This chapter section concerns a cytidine deaminase from Synergistota as the target of a 93-residue minibinder.

Target sequence: MTKSPALAPFRAPWPEKYPSPEKLLQVAEEARSRAYAPYSRFSVGAAIYAEGSASFFTGCNIENGSYSLSMCAERNAAGAMIAGGFTKPLAIAVAGRQGEPCLPCGACRQFLAEFNPDLLIVLREGREAAVLSLKFLFPAPFILSAGGDL
Starting binder sequence: SRRRLKRELIAQYLDFESDAFQFADNMIGAHWRGAGKSELDALLAQVDRLIEIARRLKREFRALGMRARRRQAEAWLDALREYRDIVRDKRNR

A model of the two together, with the target as the first chain:
């Protein structure tokens, strides 16, 4: 009998009409190789599948000696998506160090939720591509609305 | 003043939200590593405390008429209860 993967309780379904999550993750893993991370040596790559796009949008992290100026892979990929004229990400793959899940940080969760709170997240689990949802990790993004109470 | 009370409550919510993010990361990490019962019991104590904070924030946001913030606290409360069930299921296997 097969053992349940460690992330099974957190898995979300992947729409069949989307490109394979393995392909998206492989693109993120390739983008990771170009990261500029000399201080932490922790390289991250990301790849976004956007609604209506024939291609993926990629990013990798860029560290700065002034830590507040560092840019995460996810936001760089989102920047490429926006510059390409697309505003609705459907899925993002995030690739980091083997041996632990490479989850978006809280700032990146809020950033991505601006565009799609139901965004699917693809991570490497062993040899498989595990699919989670942003909504599971961040059920209550802040949405600013005109006339709403704060 | 009432404005100051609202600002202070929002600051408390943001601290809570940061802790809830960290809990989700810890929960997923514990599953990834196959954590033992001692670590899972610690996670259960942590999520129970977060649930009580979320219930208090929901109550206080309601009292101050802060509907959007109340809905945020409510959504976290629902998610934290789901997280607790996931950790309980792992712990009891």
């Amino acid at each position: 009998m097969t053992k349940s993967p460690a992330l099974a309780p957190f898995r979300a379904p992947w729409p069949e009409k989307y490109p394979s999550p393995e392909k998206l993750l492989q693109v993120a893993e390739e983008a990771r190789s170009r990261a500029y991370a000399p201080y932490s040596r922790f390289s991250v790559g990301a790849a976004i599948y956007a609604e209506g796009s024939a291609s993926f949008f990629t990013g990798c992290n860029i560290e700065n000696g002034s830590y507040s100026l560092s840019m995460c892979a996810e936001r760089n990929a989102a920047g490429a998506m926006i510059a390409g004229g697309f505003t609705k990400p459907l899925a993002i793959a995030v690739a980091g160090r083997q041996g632990e899940p490479c989850l978006p940080c809280g700032a990146c969760r809020q950033f991505l939720a601006e565009f799609n709170p139901d965004l699917l997240i693809v991570l490497r689990e062993g040899r498989e591509a595990a699919v989670l949802s942003l909504k599971f990790l961040f059920p209550a993004p802040f949405i600013l609305s005109a006339g709403g109470d704060l | 003043s009432r404005r100051r009370l609202k600002r202070e409550l929002i600051a408390q919510y943001l601290d809570f939200e940061s802790d809830a993010f960290q809990f989700a990361d810890n929960m997923i990490g514990a599953h990834w590593r196959g954590a033992g019962k001692s670590e899972l019991d610690a996670l259960l104590a942590q999520v129970d405390r977060l649930i009580e904070i979320a219930r208090r924030l929901k109550r206080e946001f309601r009292a101050l008429g802060m509907r959007a913030r109340r809905r945020q606290a409510e959504a976290w409360l629902d998610a934290l209860r789901e997280y607790r069930d996931i950790v309980r299921d792992k712990r009891n296997r």

Structures and binding effects alike were computed, not measured: each verdict rests on how a structure prediction model scored the interface.

### Round 1: Gln72Ser with Tyr83Ala

The starting design served as the first baseline. Both substitutions fell on the binder's helix 3. Gln72 hydrogen-bonded to the backbone of the target's Ala140 and packed against that residue; Tyr83 hydrogen-bonded to the backbone of target Phe136 and lay against its ring. Serine is a shorter polar residue, and alanine has neither ring nor hydroxyl. Together the changes were predicted to be strongly deleterious, and the baseline stood. The model no longer placed the binder with confidence, so there were no new contacts to read. The likely reason is lost reach and lost aromatic surface, though the pair cannot be separated.

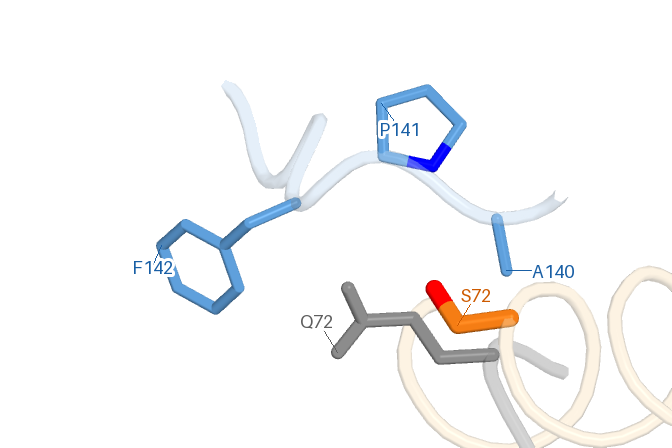
Close-up of Gln72Ser near target residues Ala140, Pro141 and Phe142, with the old side chain in gray, the new one in orange and the target in blue. Here and below, any dashes link polar atoms that lie close in one sampled model; only those that persist from model to model count as bonds in the text.

### Round 2: Met27Arg

Met27, on helix 1 of the binder, rested on two target aromatics, Phe10 and Phe136. Arginine replaced this flexible, nonpolar side chain with a long, positively charged one. Computed binding went down sharply, and the baseline was kept. No reliable placement of the new side chain emerged. A charge facing two phenylalanines, with no acidic target residue among the old contacts, probably paid a burial cost without compensation.

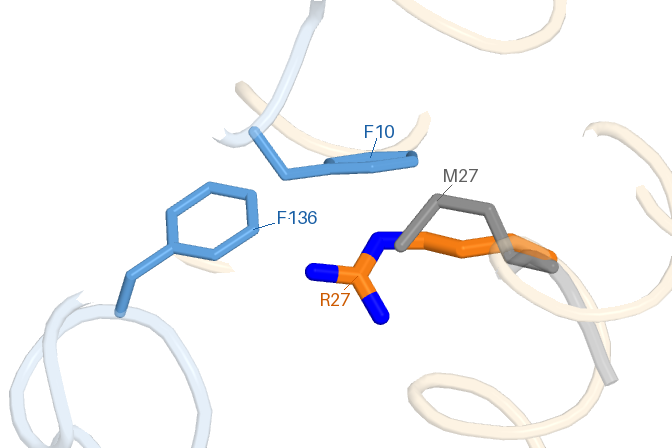
Close-up of Met27Arg near target residues Phe10 and Phe136.

### Round 3: Ala79Leu

Ala79 lies on helix 3, where its small side chain met the target's Pro139. Leucine kept the position nonpolar but added bulk. The substitution was predicted to be neutral, and it was not carried forward. Leu79 held Pro139 and also reached target Phe136, but Met27 lost its own contact with Phe136 and Trp76 lost Ala140. The extra nonpolar surface seems to have been offset by these losses nearby.

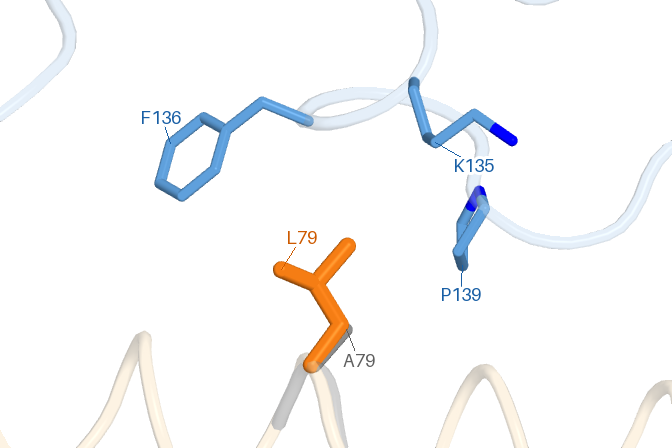
Close-up of Ala79Leu near target residues Lys135, Phe136 and Pro139.

### Round 4: Ile28Phe

Ile28, on helix 1, packed among the target's Phe10, Pro101 and Leu103. Phenylalanine is also hydrophobic, but larger, flat and aromatic. The modelled interface deteriorated badly, so the baseline remained in place. The binder was no longer confidently docked. Since hydrophobic character was preserved, size or shape is the likelier problem: the space that suited isoleucine may not admit a ring.

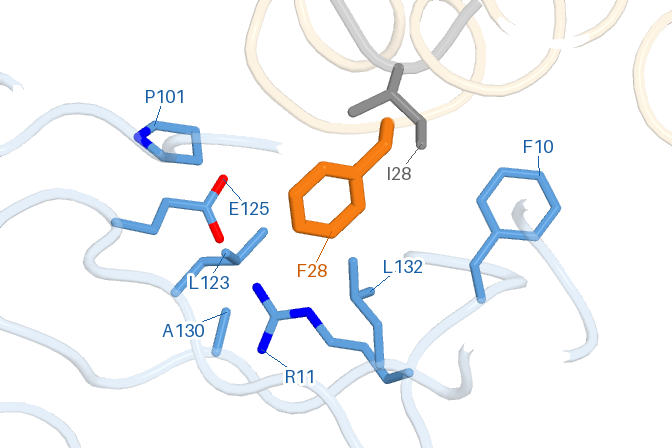
Close-up of Ile28Phe near target residues including Phe10, Pro101 and Leu103.

### Round 5: Trp76Asn with Tyr83Leu

On helix 3, Trp76 covered the target's Phe138, Pro139 and Ala140, while Tyr83 again supplied its packing and backbone hydrogen bond at Phe136. Asparagine exchanged a broad aromatic surface for a small polar one; leucine stayed nonpolar but could not hydrogen-bond through its side chain. A large predicted loss followed, and neither substitution was kept. The model gave no dependable contacts for either residue. Loss of aromatic surface at both sites is a reasonable explanation, but their shares remain unknown.

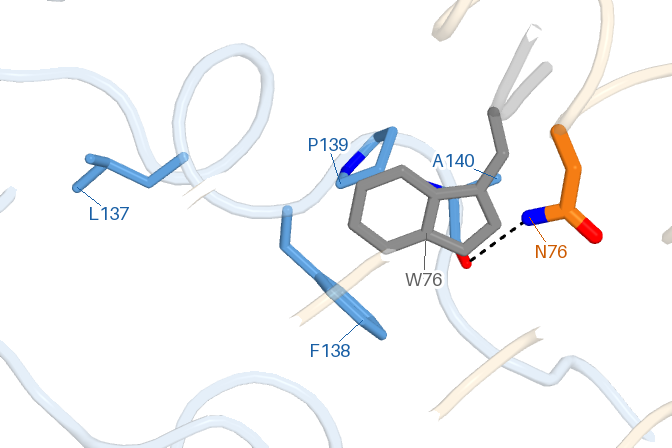
Close-up of Trp76Asn near target residues Leu137, Phe138, Pro139 and Ala140.

### Round 6: Glu17Pro

Glu17 sits on helix 1, with its side chain against target Phe138. Proline removed the charge, but it also lacks the backbone NH that helices normally use for hydrogen bonding. The substitution was predicted to weaken binding severely, and the baseline was unchanged. The binding pose itself became uncertain. Proline probably disturbed the helix that carries much of the interface, so this result says little about the value of the glutamate's charge.

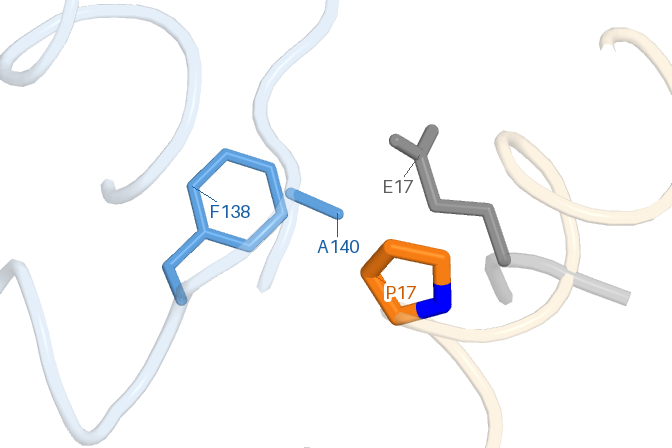
Close-up of Glu17Pro near target residues Phe138 and Ala140.

### Round 7: Phe21Tyr

Phe21, also on helix 1, touched the target's Gly106, Arg109 and Phe138. Tyrosine kept the ring and added a single hydroxyl. Computed binding went down, plainly but less drastically than in the preceding round, and phenylalanine was retained. Tyr21 kept only Phe138, and neighboring Trp76 lost its contact with that same residue. The added polar group was probably poorly accommodated at a spot that had been closely packed.

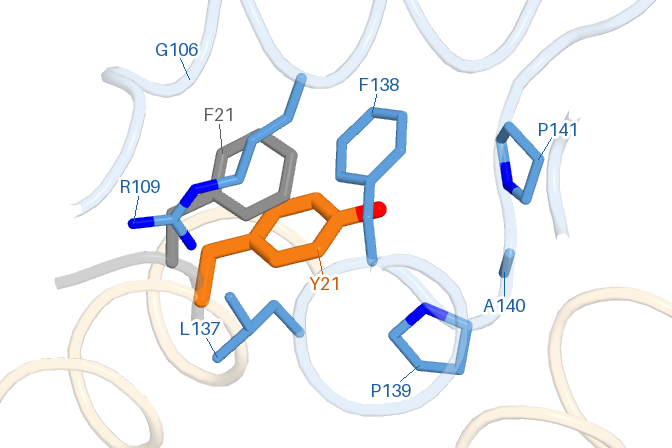
Close-up of Phe21Tyr near target residues including Gly106, Arg109 and Phe138.

### Round 8: Gln72Arg with Tyr83Phe

Gln72 and Tyr83 still made their backbone hydrogen bonds to target Ala140 and Phe136, respectively, along with packing at the same residues. Arginine is longer and charged; phenylalanine preserves tyrosine's ring but lacks its hydroxyl. The pair was predicted to be strongly deleterious, leaving the baseline as it was. Once more, the contacts could not be read with confidence. Loss of the Tyr83 hydroxyl, the charge at position 72, or both could be responsible.

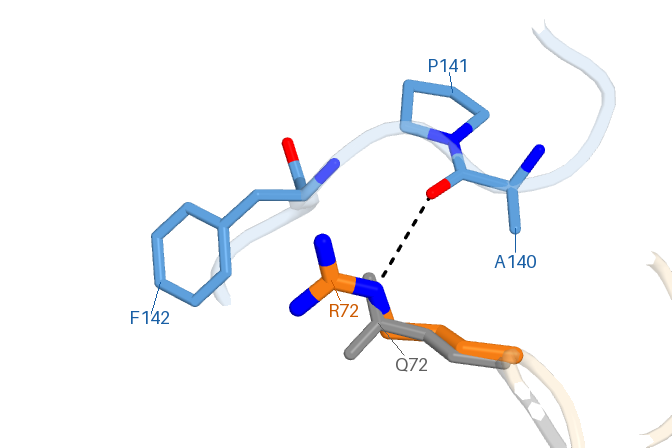
Close-up of Gln72Arg near target residues Ala140, Pro141 and Phe142.

### Round 9: His31Phe

His31, toward the far end of helix 1, packed on target Phe10. Phenylalanine kept an aromatic ring while removing the polar ring nitrogens. The substitution was predicted to be beneficial and was carried forward, making Phe31 part of the new baseline. The new ring touched Pro9 as well as Phe10, although Glu17 lost its contact with Phe138. A more hydrophobic ring likely suits this nonpolar patch better.

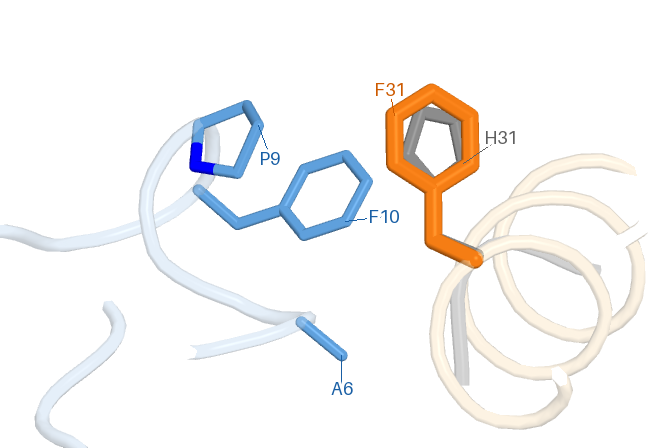
Close-up of His31Phe near target residues Ala6, Pro9 and Phe10.

### Round 10: Phe31Ile with Tyr83Val

Phe31 now covered the target's Pro9 and Phe10, and Tyr83 kept its place at Phe136. Isoleucine and valine are both hydrophobic, but they are branched and lack rings; valine also lacks the tyrosine hydroxyl. The modelled interface deteriorated greatly, and the baseline kept both aromatics. No trustworthy pose was available for comparison. Missing aromatic surface may explain the loss, but the round does not show which site mattered more.

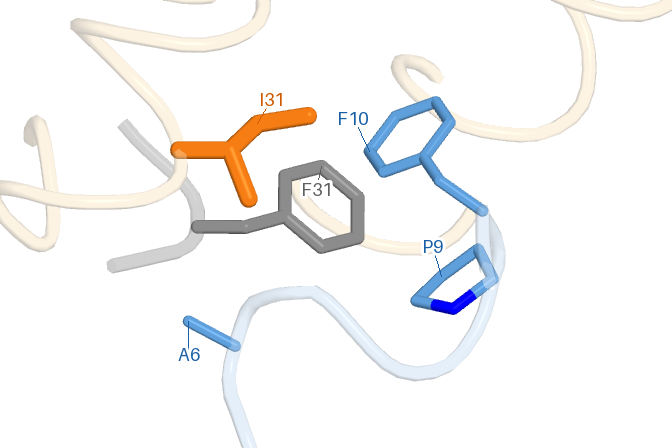
Close-up of Phe31Ile near target residues Ala6, Pro9 and Phe10.

### Round 11: Arg69Gln with Ile86Lys

Arg69 and Ile86 are both on helix 3. The first packed on target Phe142, the second on Phe10 and Phe136. Glutamine shortened and neutralized one side chain, while lysine put a charge in place of a nonpolar group at the other. The result was a plain predicted loss, so neither was adopted. Gln69 had no lasting contact. Lys86 retained both phenylalanines, added Pro9 and hydrogen-bonded to its backbone, yet Trp76 lost Phe138. The lost Arg69 packing may have contributed, as may the cost of burying lysine's charge.

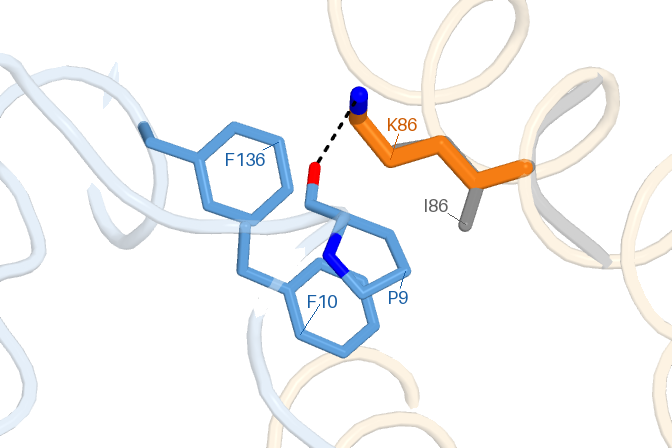
Close-up of Ile86Lys near target residues Pro9, Phe10 and Phe136.

### Round 12: Ala42Arg

Ala42 is on helix 2 and had no steady contact with the target. Arginine made this small residue long and positively charged. The substitution was predicted to make essentially no difference, and alanine stayed. Arg42 found no steady target contact either, which fits a position outside the interface.

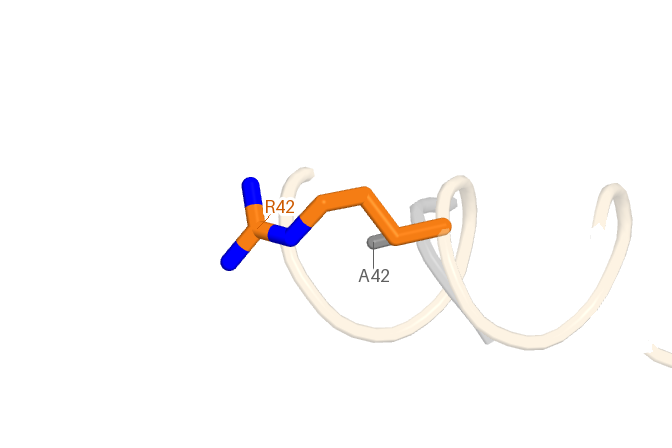
Close-up of Ala42Arg, with no target residue close enough to be drawn.

### Round 13: Ala24Ile with Ala68Asn

Ala24, on helix 1, had only a marginal contact with target Leu137; Ala68, on helix 3, had no steady one. Isoleucine offered more nonpolar surface, and asparagine a polar side chain able to hydrogen-bond. Together they were predicted to strengthen binding, and both entered the baseline. Ile24 packed on Leu137, and Asn68 formed a hydrogen bond with the target's Ser145. Glu17 regained Phe138, while Ala75 lost Pro139 and Glu82 lost Phe136. Each new side chain plausibly matches its neighbor, nonpolar with nonpolar and polar with polar, but the gain belongs to the pair.

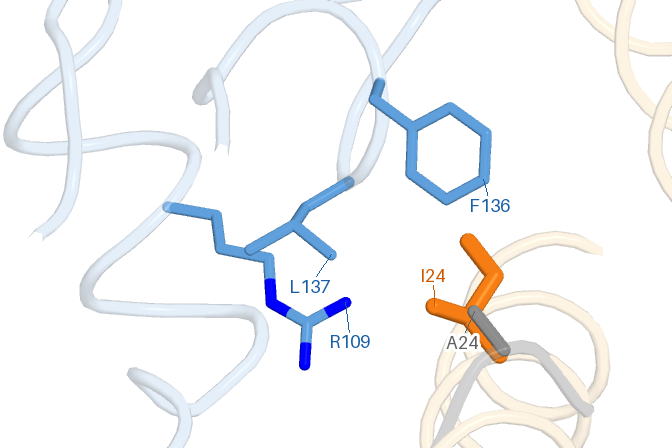
Close-up of Ala24Ile near target residues Arg109, Phe136 and Leu137.

### Round 14: Glu17Gln

Glu17 again lay against target Phe138. Glutamine is nearly the same size but carries no charge. Computed binding went up, and Gln17 joined the baseline. It kept the Phe138 contact. Elsewhere, Ile28 lost Pro101, and Trp32 lost both Leu7 and its hydrogen bond to the Gly99 backbone, so the contact list does not account for the gain. One possibility is that a neutral side chain is less costly to pack against a phenylalanine.

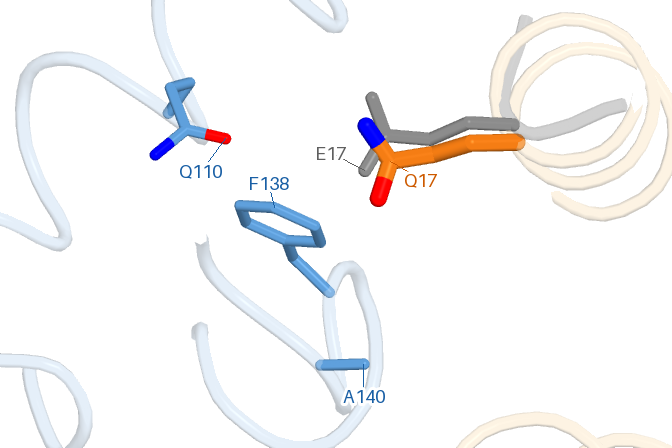
Close-up of Glu17Gln near target residues Gln110, Phe138 and Ala140.

### Round 15: Phe21Tyr with Ile24Leu

Phe21 packed on the target's Gly106, Arg109 and Phe138, and Ile24 on Leu137. Tyrosine again added a hydroxyl, this time alongside leucine, an isomer of isoleucine with its branch in a different place. A steep predicted loss resulted, and the baseline was left alone. Tyr21 kept only Phe138, while Leu24 still met Leu137. Glu82 gained Phe136, but Met27 lost that residue, Gln72 lost its packing on Ala140 and Trp76 lost Phe138. The tyrosine's reduced contacts echo its earlier trial alone; whether leucine added to the damage is unclear.

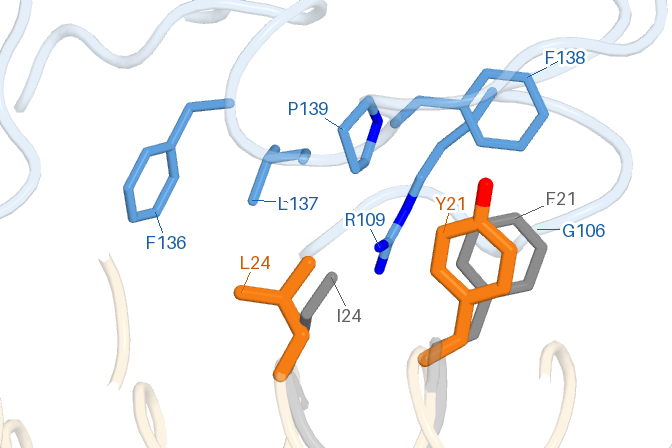
Close-up of Phe21Tyr and Ile24Leu near target residues including Gly106, Arg109, Leu137 and Phe138.

### Round 16: Phe31Leu with Ala79Met

Phe31 packed on target Pro9 and Phe10, and Ala79 on Pro139. Leucine removed the ring at position 31; methionine lengthened the side chain at 79. This pair was predicted to be highly deleterious, and the baseline did not change. Leu31 kept Phe10 but lost Pro9. Met79 held Pro139 and added Phe136, Ile86 gained Pro9, and Ala75 lost Ala140. The smaller, nonaromatic side chain at 31 may be the weak point, though methionine's part cannot be excluded.

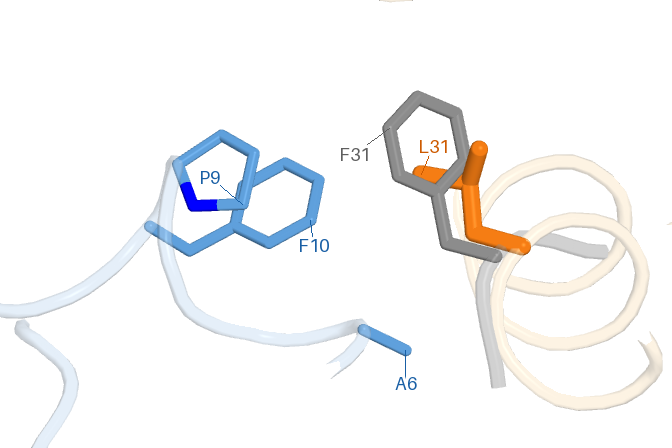
Close-up of Phe31Leu near target residues Ala6, Pro9 and Phe10.

### Round 17: Asp25Tyr

Asp25, on helix 1, formed a salt bridge with the target's Arg109. Tyrosine replaced its negative charge with a large, neutral aromatic group. Binding was predicted to weaken severely, and aspartate was retained. Tyr25 packed on target Leu103, but the salt bridge was gone. The new packing evidently did not compensate in the model, probably because Arg109 lost its charged partner.

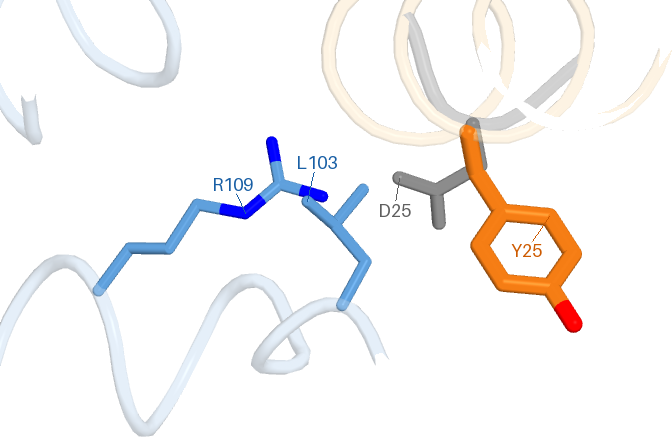
Close-up of Asp25Tyr near target residues Leu103 and Arg109.

### The final design

The best design overall was the baseline set in Round 14, which carries Glu17Gln, Ala24Ile, His31Phe and Ala68Asn. Its predicted improvement over the starting design was large, and its modelled interface was confident.

Final binder sequence: SRRRLKRELIAQYLDFQSDAFQFIDNMIGAFWRGAGKSELDALLAQVDRLIEIARRLKREFRALGMRNRRRQAEAWLDALREYRDIVRDKRNR

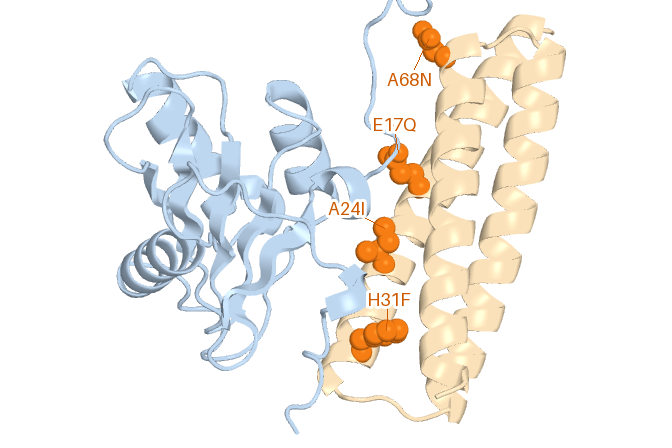
The whole final complex, with the target in pale blue, the binder in pale orange and the side chains that differ from the start shown as orange spheres.

### What this target wants from a binder

The predictions favor a largely nonpolar, two-helix surface with a few well-placed polar contacts. On helix 1, they favor phenylalanine at 21, methionine over arginine at 27, isoleucine over phenylalanine at 28, and phenylalanine over histidine at 31. Isoleucine and leucine at 31 also fared badly, but only alongside other changes. Asp25 should keep its negative charge opposite target Arg109. Position 17 favors neutral glutamine over glutamate, and proline should be avoided there.

On helix 3, Gln72, Trp76 and Tyr83 appear worth preserving: they cover the target's Phe136 to Ala140 stretch, and Gln72 and Tyr83 also hydrogen-bond to its backbone. Every replacement tried at these three sites came with another, so their individual importance is inferred. The same caution applies to Arg69 and Ile86, and to the favorable pairing of Ile24 with Asn68. Position 79 tolerated leucine without a predicted benefit, and position 42 appears to lie outside the interface.

The main things to avoid are unpaired charge against the target's phenylalanines, extra bulk or polarity where packing is already close, and loss of the Arg109 salt bridge. More contacts alone are a poor guide: some substitutions gained them without any predicted gain in binding.